A leucine in a loop near the C-terminus stood out in the binding site on the target, a CopG family transcriptional regulator from Mesorhizobium. It met the starting nanobody through both its side chain and its backbone. All structures and outcomes described here came from computational prediction, and none was measured experimentally.

Target sequence: MRELPFDVDADAVIEVGRYLDGHAKTTAVSISEALRVIRRRVNKSRVGDSGLEELIVESAAARKLALLLDNHN

Starting nanobody: EVQLLESGGGEVQPGGSLRLSCAASGFTLGDWIMSWYRQAPGKQREWVSTILRSGITLYAESVKGRFTISRDNAKNTLYLQMSSLRAEDTAVYYCAKNGNPNYILGGDESAIEYWGQGTLVTVKP

The two are predicted to dock like this:
Amino acid sequence: MRELPFDVDADAVIEVGRYLDGHAKTTAVSISEALRVIRRRVNKSRVGDSGLEELIVESAAARKLALLLDNHN
Amino acid sequence: EVQLLESGGGEVQPGGSLRLSCAASGFTLGDWIMSWYRQAPGKQREWVSTILRSGITLYAESVKGRFTISRDNAKNTLYLQMSSLRAEDTAVYYCAKNGNPNYILGGDESAIEYWGQGTLVTVKP
């Protein structure tokens, strides 16, 4: 059960950071793979897939990681 | 043939605003990843902002909250709205087109296929 509104996105931010911090800098981050892995870790978060995608893209760019935009539209 | 034609540069006082435009021809701008870069005198060219096909926008930390990238697909034109300008923003600004619409290299210029000629922005000290 997700708690108060601030906590709705807190788990997503933490798990996105953890995923990206563990990602090899020599390999592009697959958005589809990242969404799939992180969604399982934050199954209580109410963040939608569109919001999670944006968070992943912004966070990876801030880390200067390469991105493969391979999620379906 | 692909062309990127920037305009809107000029001199401005600190705290001022400018809007840069980049008219694209030879391709449909909204189908590609488009970016702004800038190069200050004596410095390496640096990434400023990117807009993805999806419309997601990304910004360098130094301009976040002050600059807004946008596009008008009907006019095939990319924009950079610059506000709260500072002397450190003085540079030649370049419009850039990625060669791969599905791949970003975190501001790495090697991903850029075409560059505009640049437009000079001077913010007086």

Numbering ran sequentially along each chain, without an antibody scheme, making that leucine Leu69. In the binder's CDR3, Asn102 and Ile104 formed backbone hydrogen bonds with target Leu69 and Leu67, respectively. In CDR2, Leu52 rested on target Leu69, while Ile56 and Leu58 lay along a target helix. Each variant was built on and compared with the baseline, the best design up to that point, and all changes were in the binder.

Arg53Leu + Leu105Phe replaced a CDR2 arginine that had no steady target contact and a CDR3 leucine that grazed target Ala66. The pair was computed to be unfavorable, and no reliable binding pose emerged. The sparse original contacts did not explain the loss.

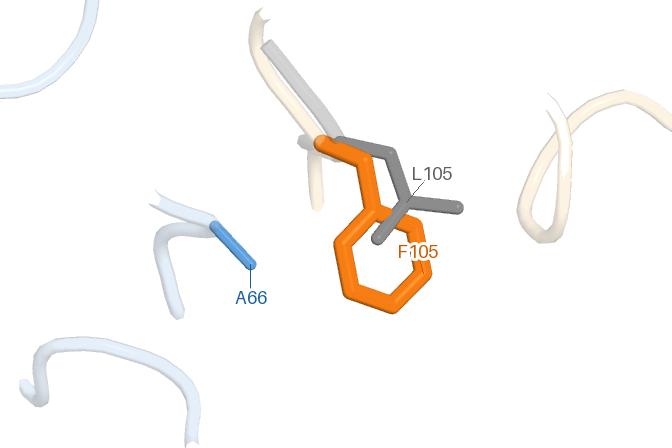
Leu105Phe beside target Ala66, with the old side chain in gray, the new one in orange and the target in blue. The close-ups each come from a single predicted structure, whose polar contacts are dashed; the text goes by what most predictions agree on, which may be fewer bonds.

Ile33Leu + Ile56Tyr altered a CDR1 residue in marginal contact with target Leu69 and the CDR2 residue seated against target Glu53, Glu54 and Val57. This variant was computed to be strongly unfavorable and could not be placed confidently on the target. A tyrosine ring may have been too large for the seat on the helix, although its effect was not isolated.

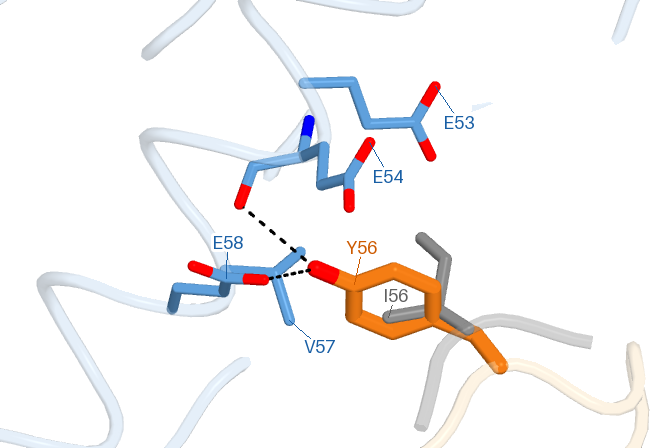
Ile56Tyr with target Glu53, Glu54, Val57 and Glu58.

Ile56Arg put a positive charge where isoleucine had touched the same two target glutamates and Val57. The computed effect was strongly unfavorable, with no dependable pose. Nearby acidic residues were thus not enough to make arginine suitable, probably because the site called for a compact nonpolar group fitted against the valine and the carbon stems of the glutamates.

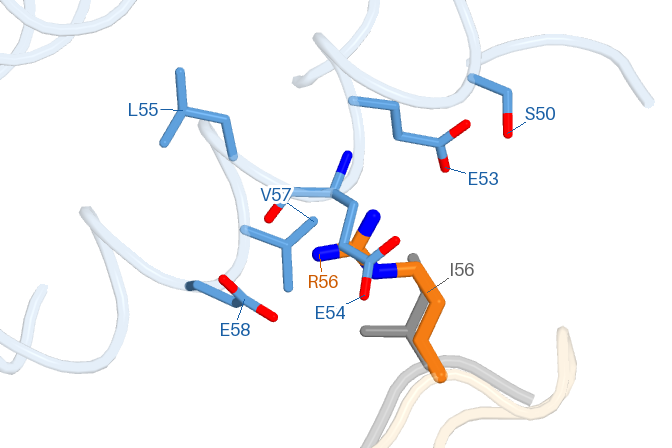
Ile56Arg laid onto the earlier design's pose, with target Ser50, Glu53, Glu54, Leu55, Val57 and Glu58.

Ile104Tyr changed the CDR3 residue that hydrogen-bonded to the backbone of target Leu67 and lay against both Leu67 and Leu69. It was computed to be strongly favorable and became the baseline. Tyrosine kept the bond and the packing with Leu67, while binder Ile33 took up contact with Leu69 and binder Tyr103 left target Ala66. The broad ring may have filled this hydrophobic patch better, though the contacts alone did not account for so large a gain.

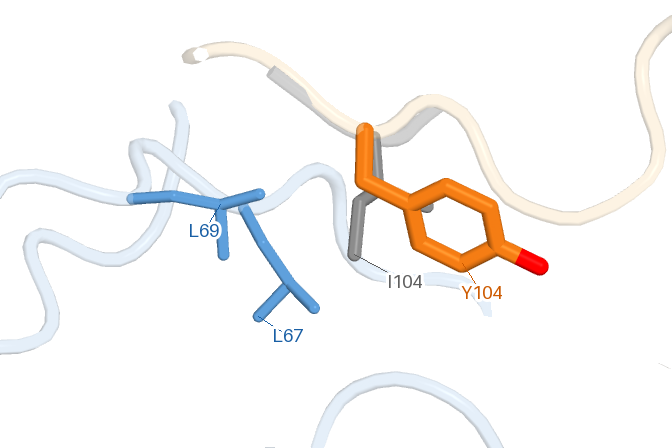
Ile104Tyr with target Leu67 and Leu69.

Tyr103Phe removed the hydroxyl from the neighboring CDR3 ring, which now rested on target Ala28 and Leu68. The change was computed to be neutral and was not retained. Phenylalanine made the same contacts, suggesting that the hydroxyl contributed little.

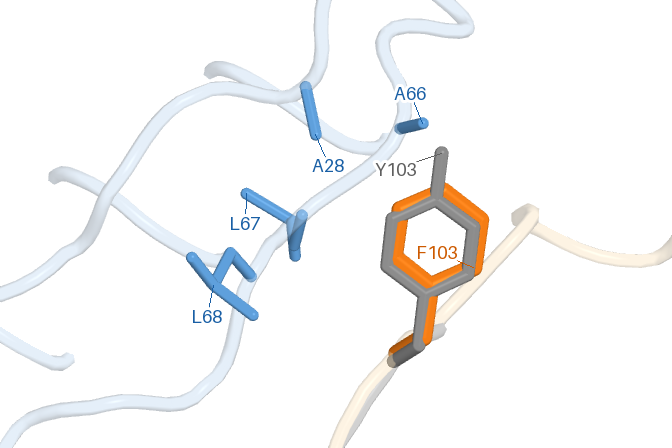
Tyr103Phe with target Ala28, Ala66, Leu67 and Leu68.

In Leu58Asp + Tyr104Leu, the outgoing leucine had covered Val57, Glu58 and Ala61 on the target helix, and the tyrosine had engaged target Leu67. Together the changes were computed to be strongly unfavorable, leaving no trustworthy pose. Aspartate would be poorly suited to a largely nonpolar patch beside a glutamate, but loss of the ring at binder position 104 may also have contributed.

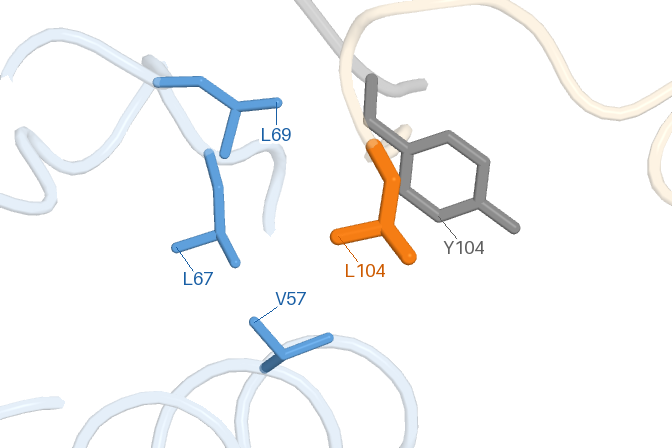
Tyr104Leu with target Val57, Leu67 and Leu69.

Tyr103Lys + Leu105Ala exchanged the ring lying on target Ala28 and Leu68 for a charged chain and shortened the leucine that skimmed target Ala66. The computed outcome was unfavorable. Lys103 reached Leu68 but no longer Ala28, and Ala105 still brushed Ala66. Reduced nonpolar surface at either binder position was a plausible cause.

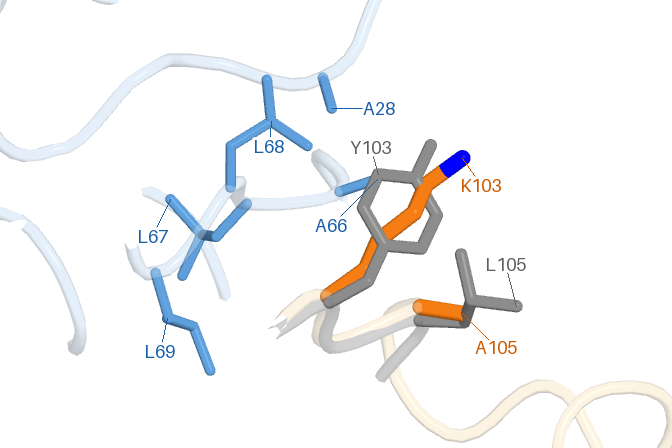
Tyr103Lys + Leu105Ala with target Ala28, Ala66, Leu67, Leu68 and Leu69.

Ala111Leu + Glu113Gln involved two residues farther along CDR3, neither in steady contact with the target. The pair was computed to be favorable, and both changes entered the baseline. The new side chains also stayed clear of the target, while binder Tyr103 moved from target Ala28 and Leu68 to Ala66. An indirect effect on loop shape or charge was possible, but no direct contact explained the gain.

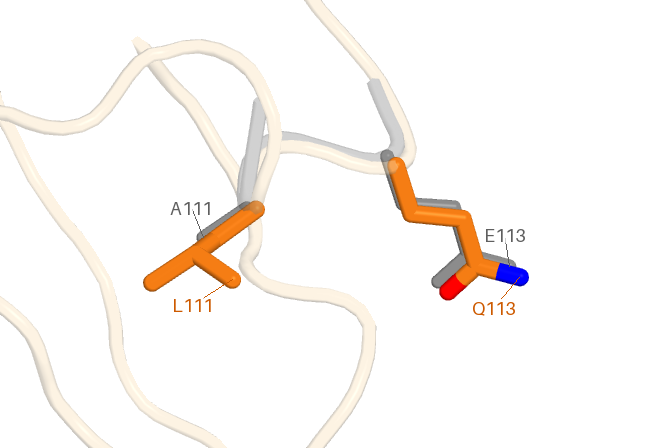
Ala111Leu + Glu113Gln, with no target residue close enough to be drawn.

Tyr103Arg replaced the ring that now sat against target Ala66. This single change was computed to be strongly unfavorable. Arginine formed a hydrogen bond to the backbone of target Thr27, and binder Leu105 gained contact with target Leu65, but binder Leu58 lost target Ala61. The new polar bond apparently could not make up for the aromatic packing it displaced.

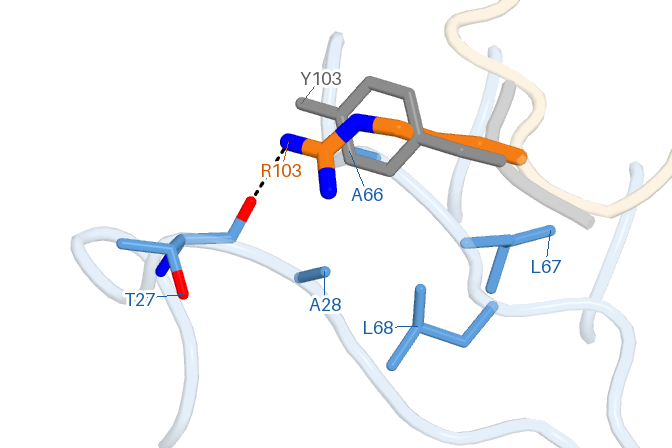
Tyr103Arg with target Thr27, Ala28, Ala66, Leu67 and Leu68.

Arg53Leu + Ile56Asn altered CDR2, where the arginine lightly touched target His72 and the isoleucine lay on target Glu53, Glu54 and Val57. The variant was computed to be strongly unfavorable and gave no well-defined complex. A polar amide probably matched the helix poorly, although Arg53Leu had also appeared in an earlier unfavorable pair and could have shared responsibility.

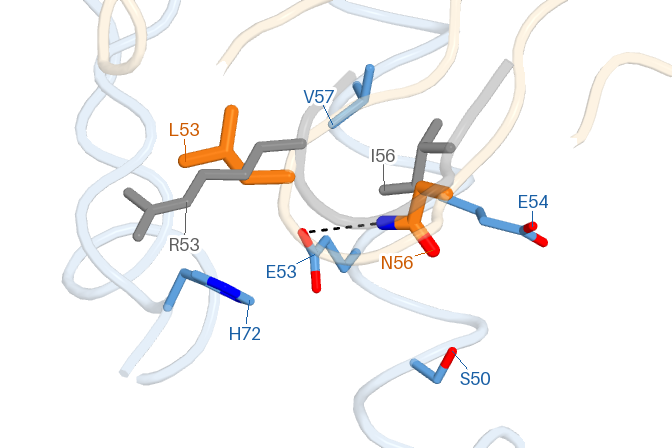
Arg53Leu + Ile56Asn with target Ser50, Glu53, Glu54, Val57 and His72.

Asn102Thr changed the CDR3 residue whose backbone paired with that of target Leu69. The computed result was essentially unchanged, so the baseline kept asparagine. Threonine preserved the hydrogen bond, as might be expected for an interaction made by main-chain atoms.

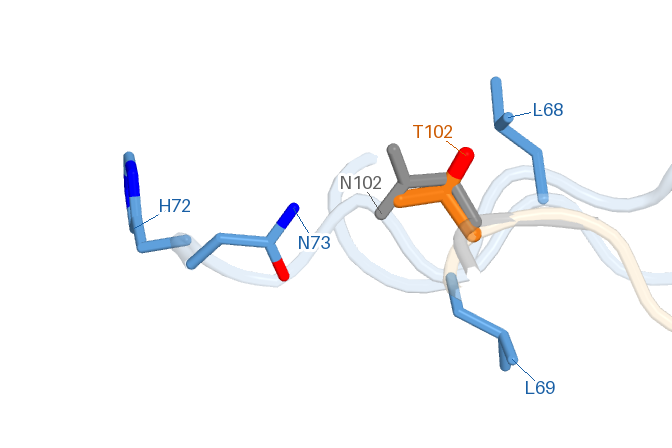
Asn102Thr with target Leu68, Leu69, His72 and Asn73.

Ile56Val + Asn102Leu trimmed one carbon from the side chain on target Glu53, Glu54 and Val57 and placed leucine at the position bonded to target Leu69. The combination was computed to be strongly unfavorable. The backbone bond survived, but the pose shifted, Val56 fell short of target Val57, and binder Leu58 lost target Ala61. This pattern suggested a loosened fit on the helix, without excluding a cost from Leu102.

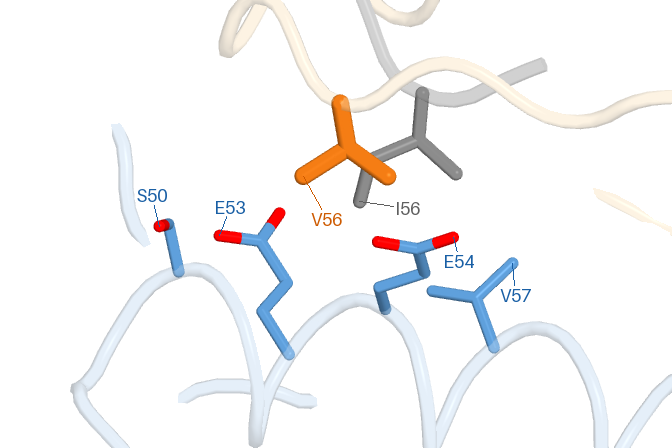
Ile56Val with target Ser50, Glu53, Glu54 and Val57.

Tyr103Trp + Tyr104Trp enlarged the adjacent rings that contacted target Ala66 and Leu67, respectively. A strongly unfavorable effect was computed. Trp103 lay on target Ala28 and Leu68, and Trp104 added target Ala61 while keeping the packing and backbone bond with Leu67. These contacts did not explain the decline, though two bulky indoles may have strained the loop.

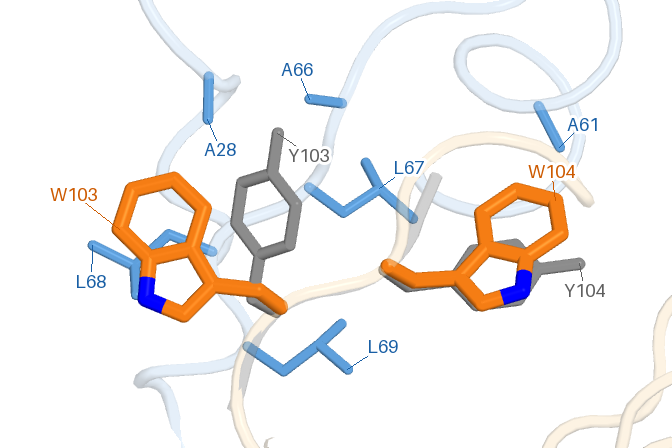
Tyr103Trp + Tyr104Trp with target Ala28, Ala61, Ala66, Leu67, Leu68 and Leu69.

Ser54His + Tyr104Leu replaced a CDR2 serine at the fringe of target Glu53 and the tyrosine on target Leu67. This variant was computed to be unfavorable. His54 reached target His72, and Leu104 retained both kinds of contact with Leu67. The result fitted a preference for tyrosine over an aliphatic side chain at position 104, but the histidine's own effect remained unknown.

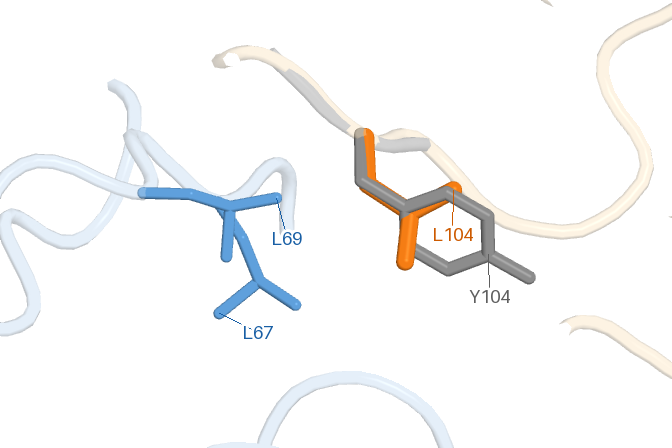
Tyr104Leu with target Leu67 and Leu69.

Tyr103Thr + Tyr104Ile substituted smaller, beta-branched residues for the rings on target Ala66 and Leu67. The changes were computed to be strongly unfavorable, and the binder's placement became uncertain. Restoring isoleucine undid an earlier gain, and removing the second ring probably left still less surface to cover the target loop.

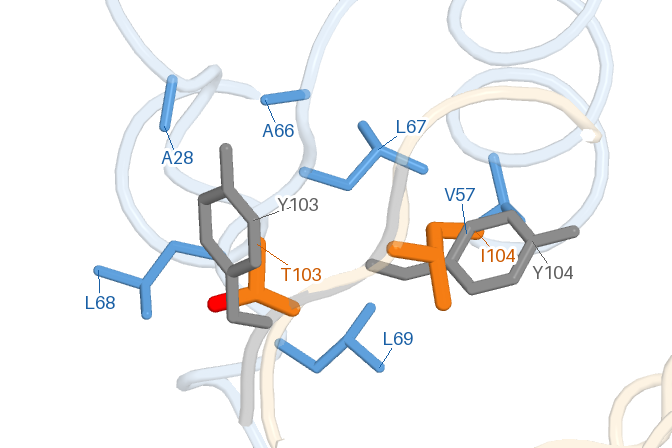
Tyr103Thr + Tyr104Ile with target Ala28, Val57, Ala66, Leu67, Leu68 and Leu69.

Gly106Val added a side chain at a CDR3 position that had made no lasting target contact. It was computed to be favorable and was carried into the baseline. Valine settled against target Ala61 and Lys64, while binder Leu52 gained target Val57 and binder Leu105 gained Lys64. The branched nonpolar group likely filled vacant space where the target helix met the loop, and it may also have stiffened CDR3.

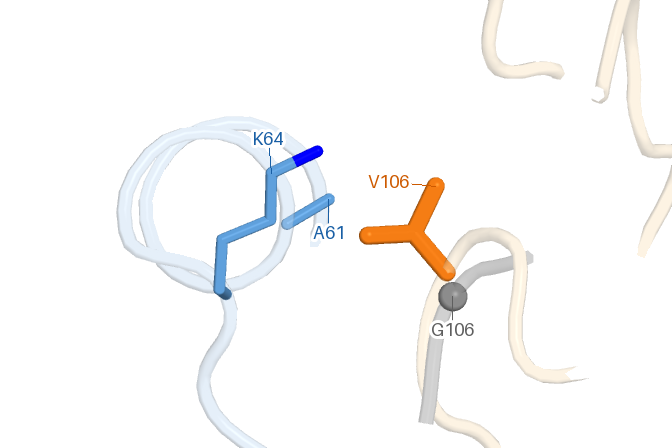
Gly106Val with target Ala61 and Lys64.

Tyr103Val + Tyr104Ile removed both rings from this baseline, in which the first touched target Ala28 and Ala66 and the second engaged target Leu67. The pair was computed to be unfavorable. Val103 only grazed target Leu67 and Leu68, whereas Ile104 kept the backbone bond and packing. Binder Leu105 picked up target Leu65, but binder Val106 lost target Lys64. Hydrophobic character alone seemed unable to replace the reach and shape of the tyrosines.

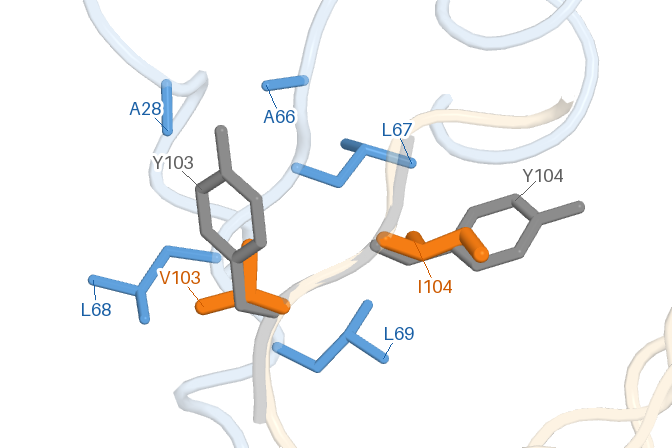
Tyr103Val + Tyr104Ile with target Ala28, Ala66, Leu67, Leu68 and Leu69.

Tyr104Lys introduced a flexible, charged side chain where tyrosine had lain against target Leu67 and bonded to its backbone. The computed effect was strongly unfavorable, and no credible pose was obtained. The leucine-rich surface probably offered nothing to compensate for burying a charge.

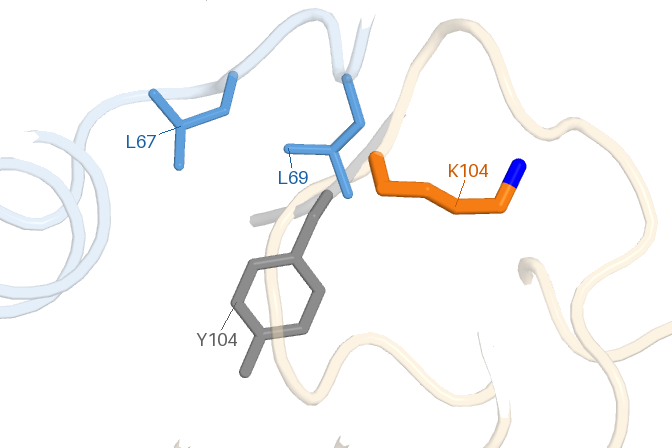
Tyr104Lys with target Leu67 and Leu69.

Pro101Arg replaced a CDR3 proline in glancing contact with target Leu69. It was computed to be neutral, and the baseline stood. Arginine touched Leu69 just as lightly, consistent with a peripheral position that could leave a charge in solvent.

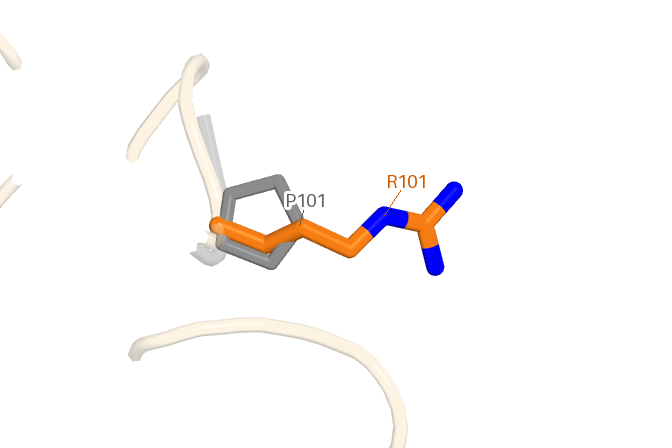
Pro101Arg, with no target residue near enough to be drawn.

The best design overall carried Ile104Tyr + Gly106Val + Ala111Leu + Glu113Gln. Relative to the start, this set was computed to be strongly favorable, and its interface was predicted with confidence.

Final nanobody: EVQLLESGGGEVQPGGSLRLSCAASGFTLGDWIMSWYRQAPGKQREWVSTILRSGITLYAESVKGRFTISRDNAKNTLYLQMSSLRAEDTAVYYCAKNGNPNYYLVGDESLIQYWGQGTLVTVKP

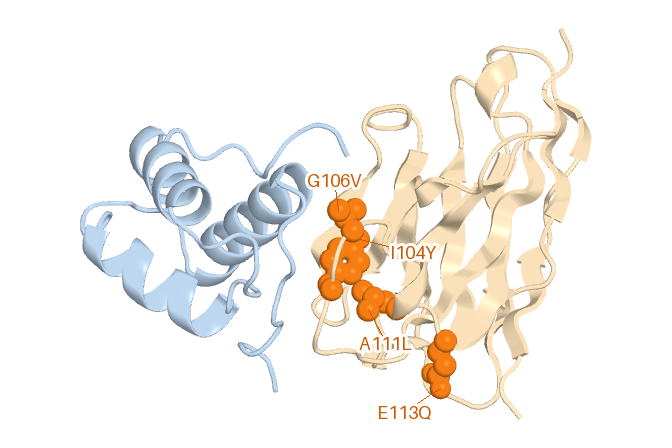
The whole final complex, with the target in pale blue, the binder in pale orange and the side chains that differ from the start as orange spheres.

Taken together, the predictions favored a binder that paired its backbone with the target loop and covered the adjoining helix with closely fitted nonpolar side chains. Binder positions 102 and 104 supplied the backbone bonds to target Leu69 and Leu67. Asparagine and threonine served about equally at 102, and tyrosine was the preferred residue at 104. Position 103 suited tyrosine or phenylalanine near target Ala28. Binder Ile56 and Leu58 covered the helix around target Val57, binder Ile33 and Leu52 flanked target Leu69, and binder Leu105 and Val106 extended the interface to target Lys64. Away from the interface, binder Leu111 and Gln113 were favored as a pair.

The clearest changes to avoid were positive charges at binder positions 56, 103 and 104, even with target glutamates close to the first. Other replacements of Ile56, aspartate at 58, paired tryptophans at 103 and 104, and smaller nonaromatic residues in place of those rings were also disfavored, although most of that evidence came from combined changes. The predictions favored side chains of matching size and shape over added bulk or extra contacts alone.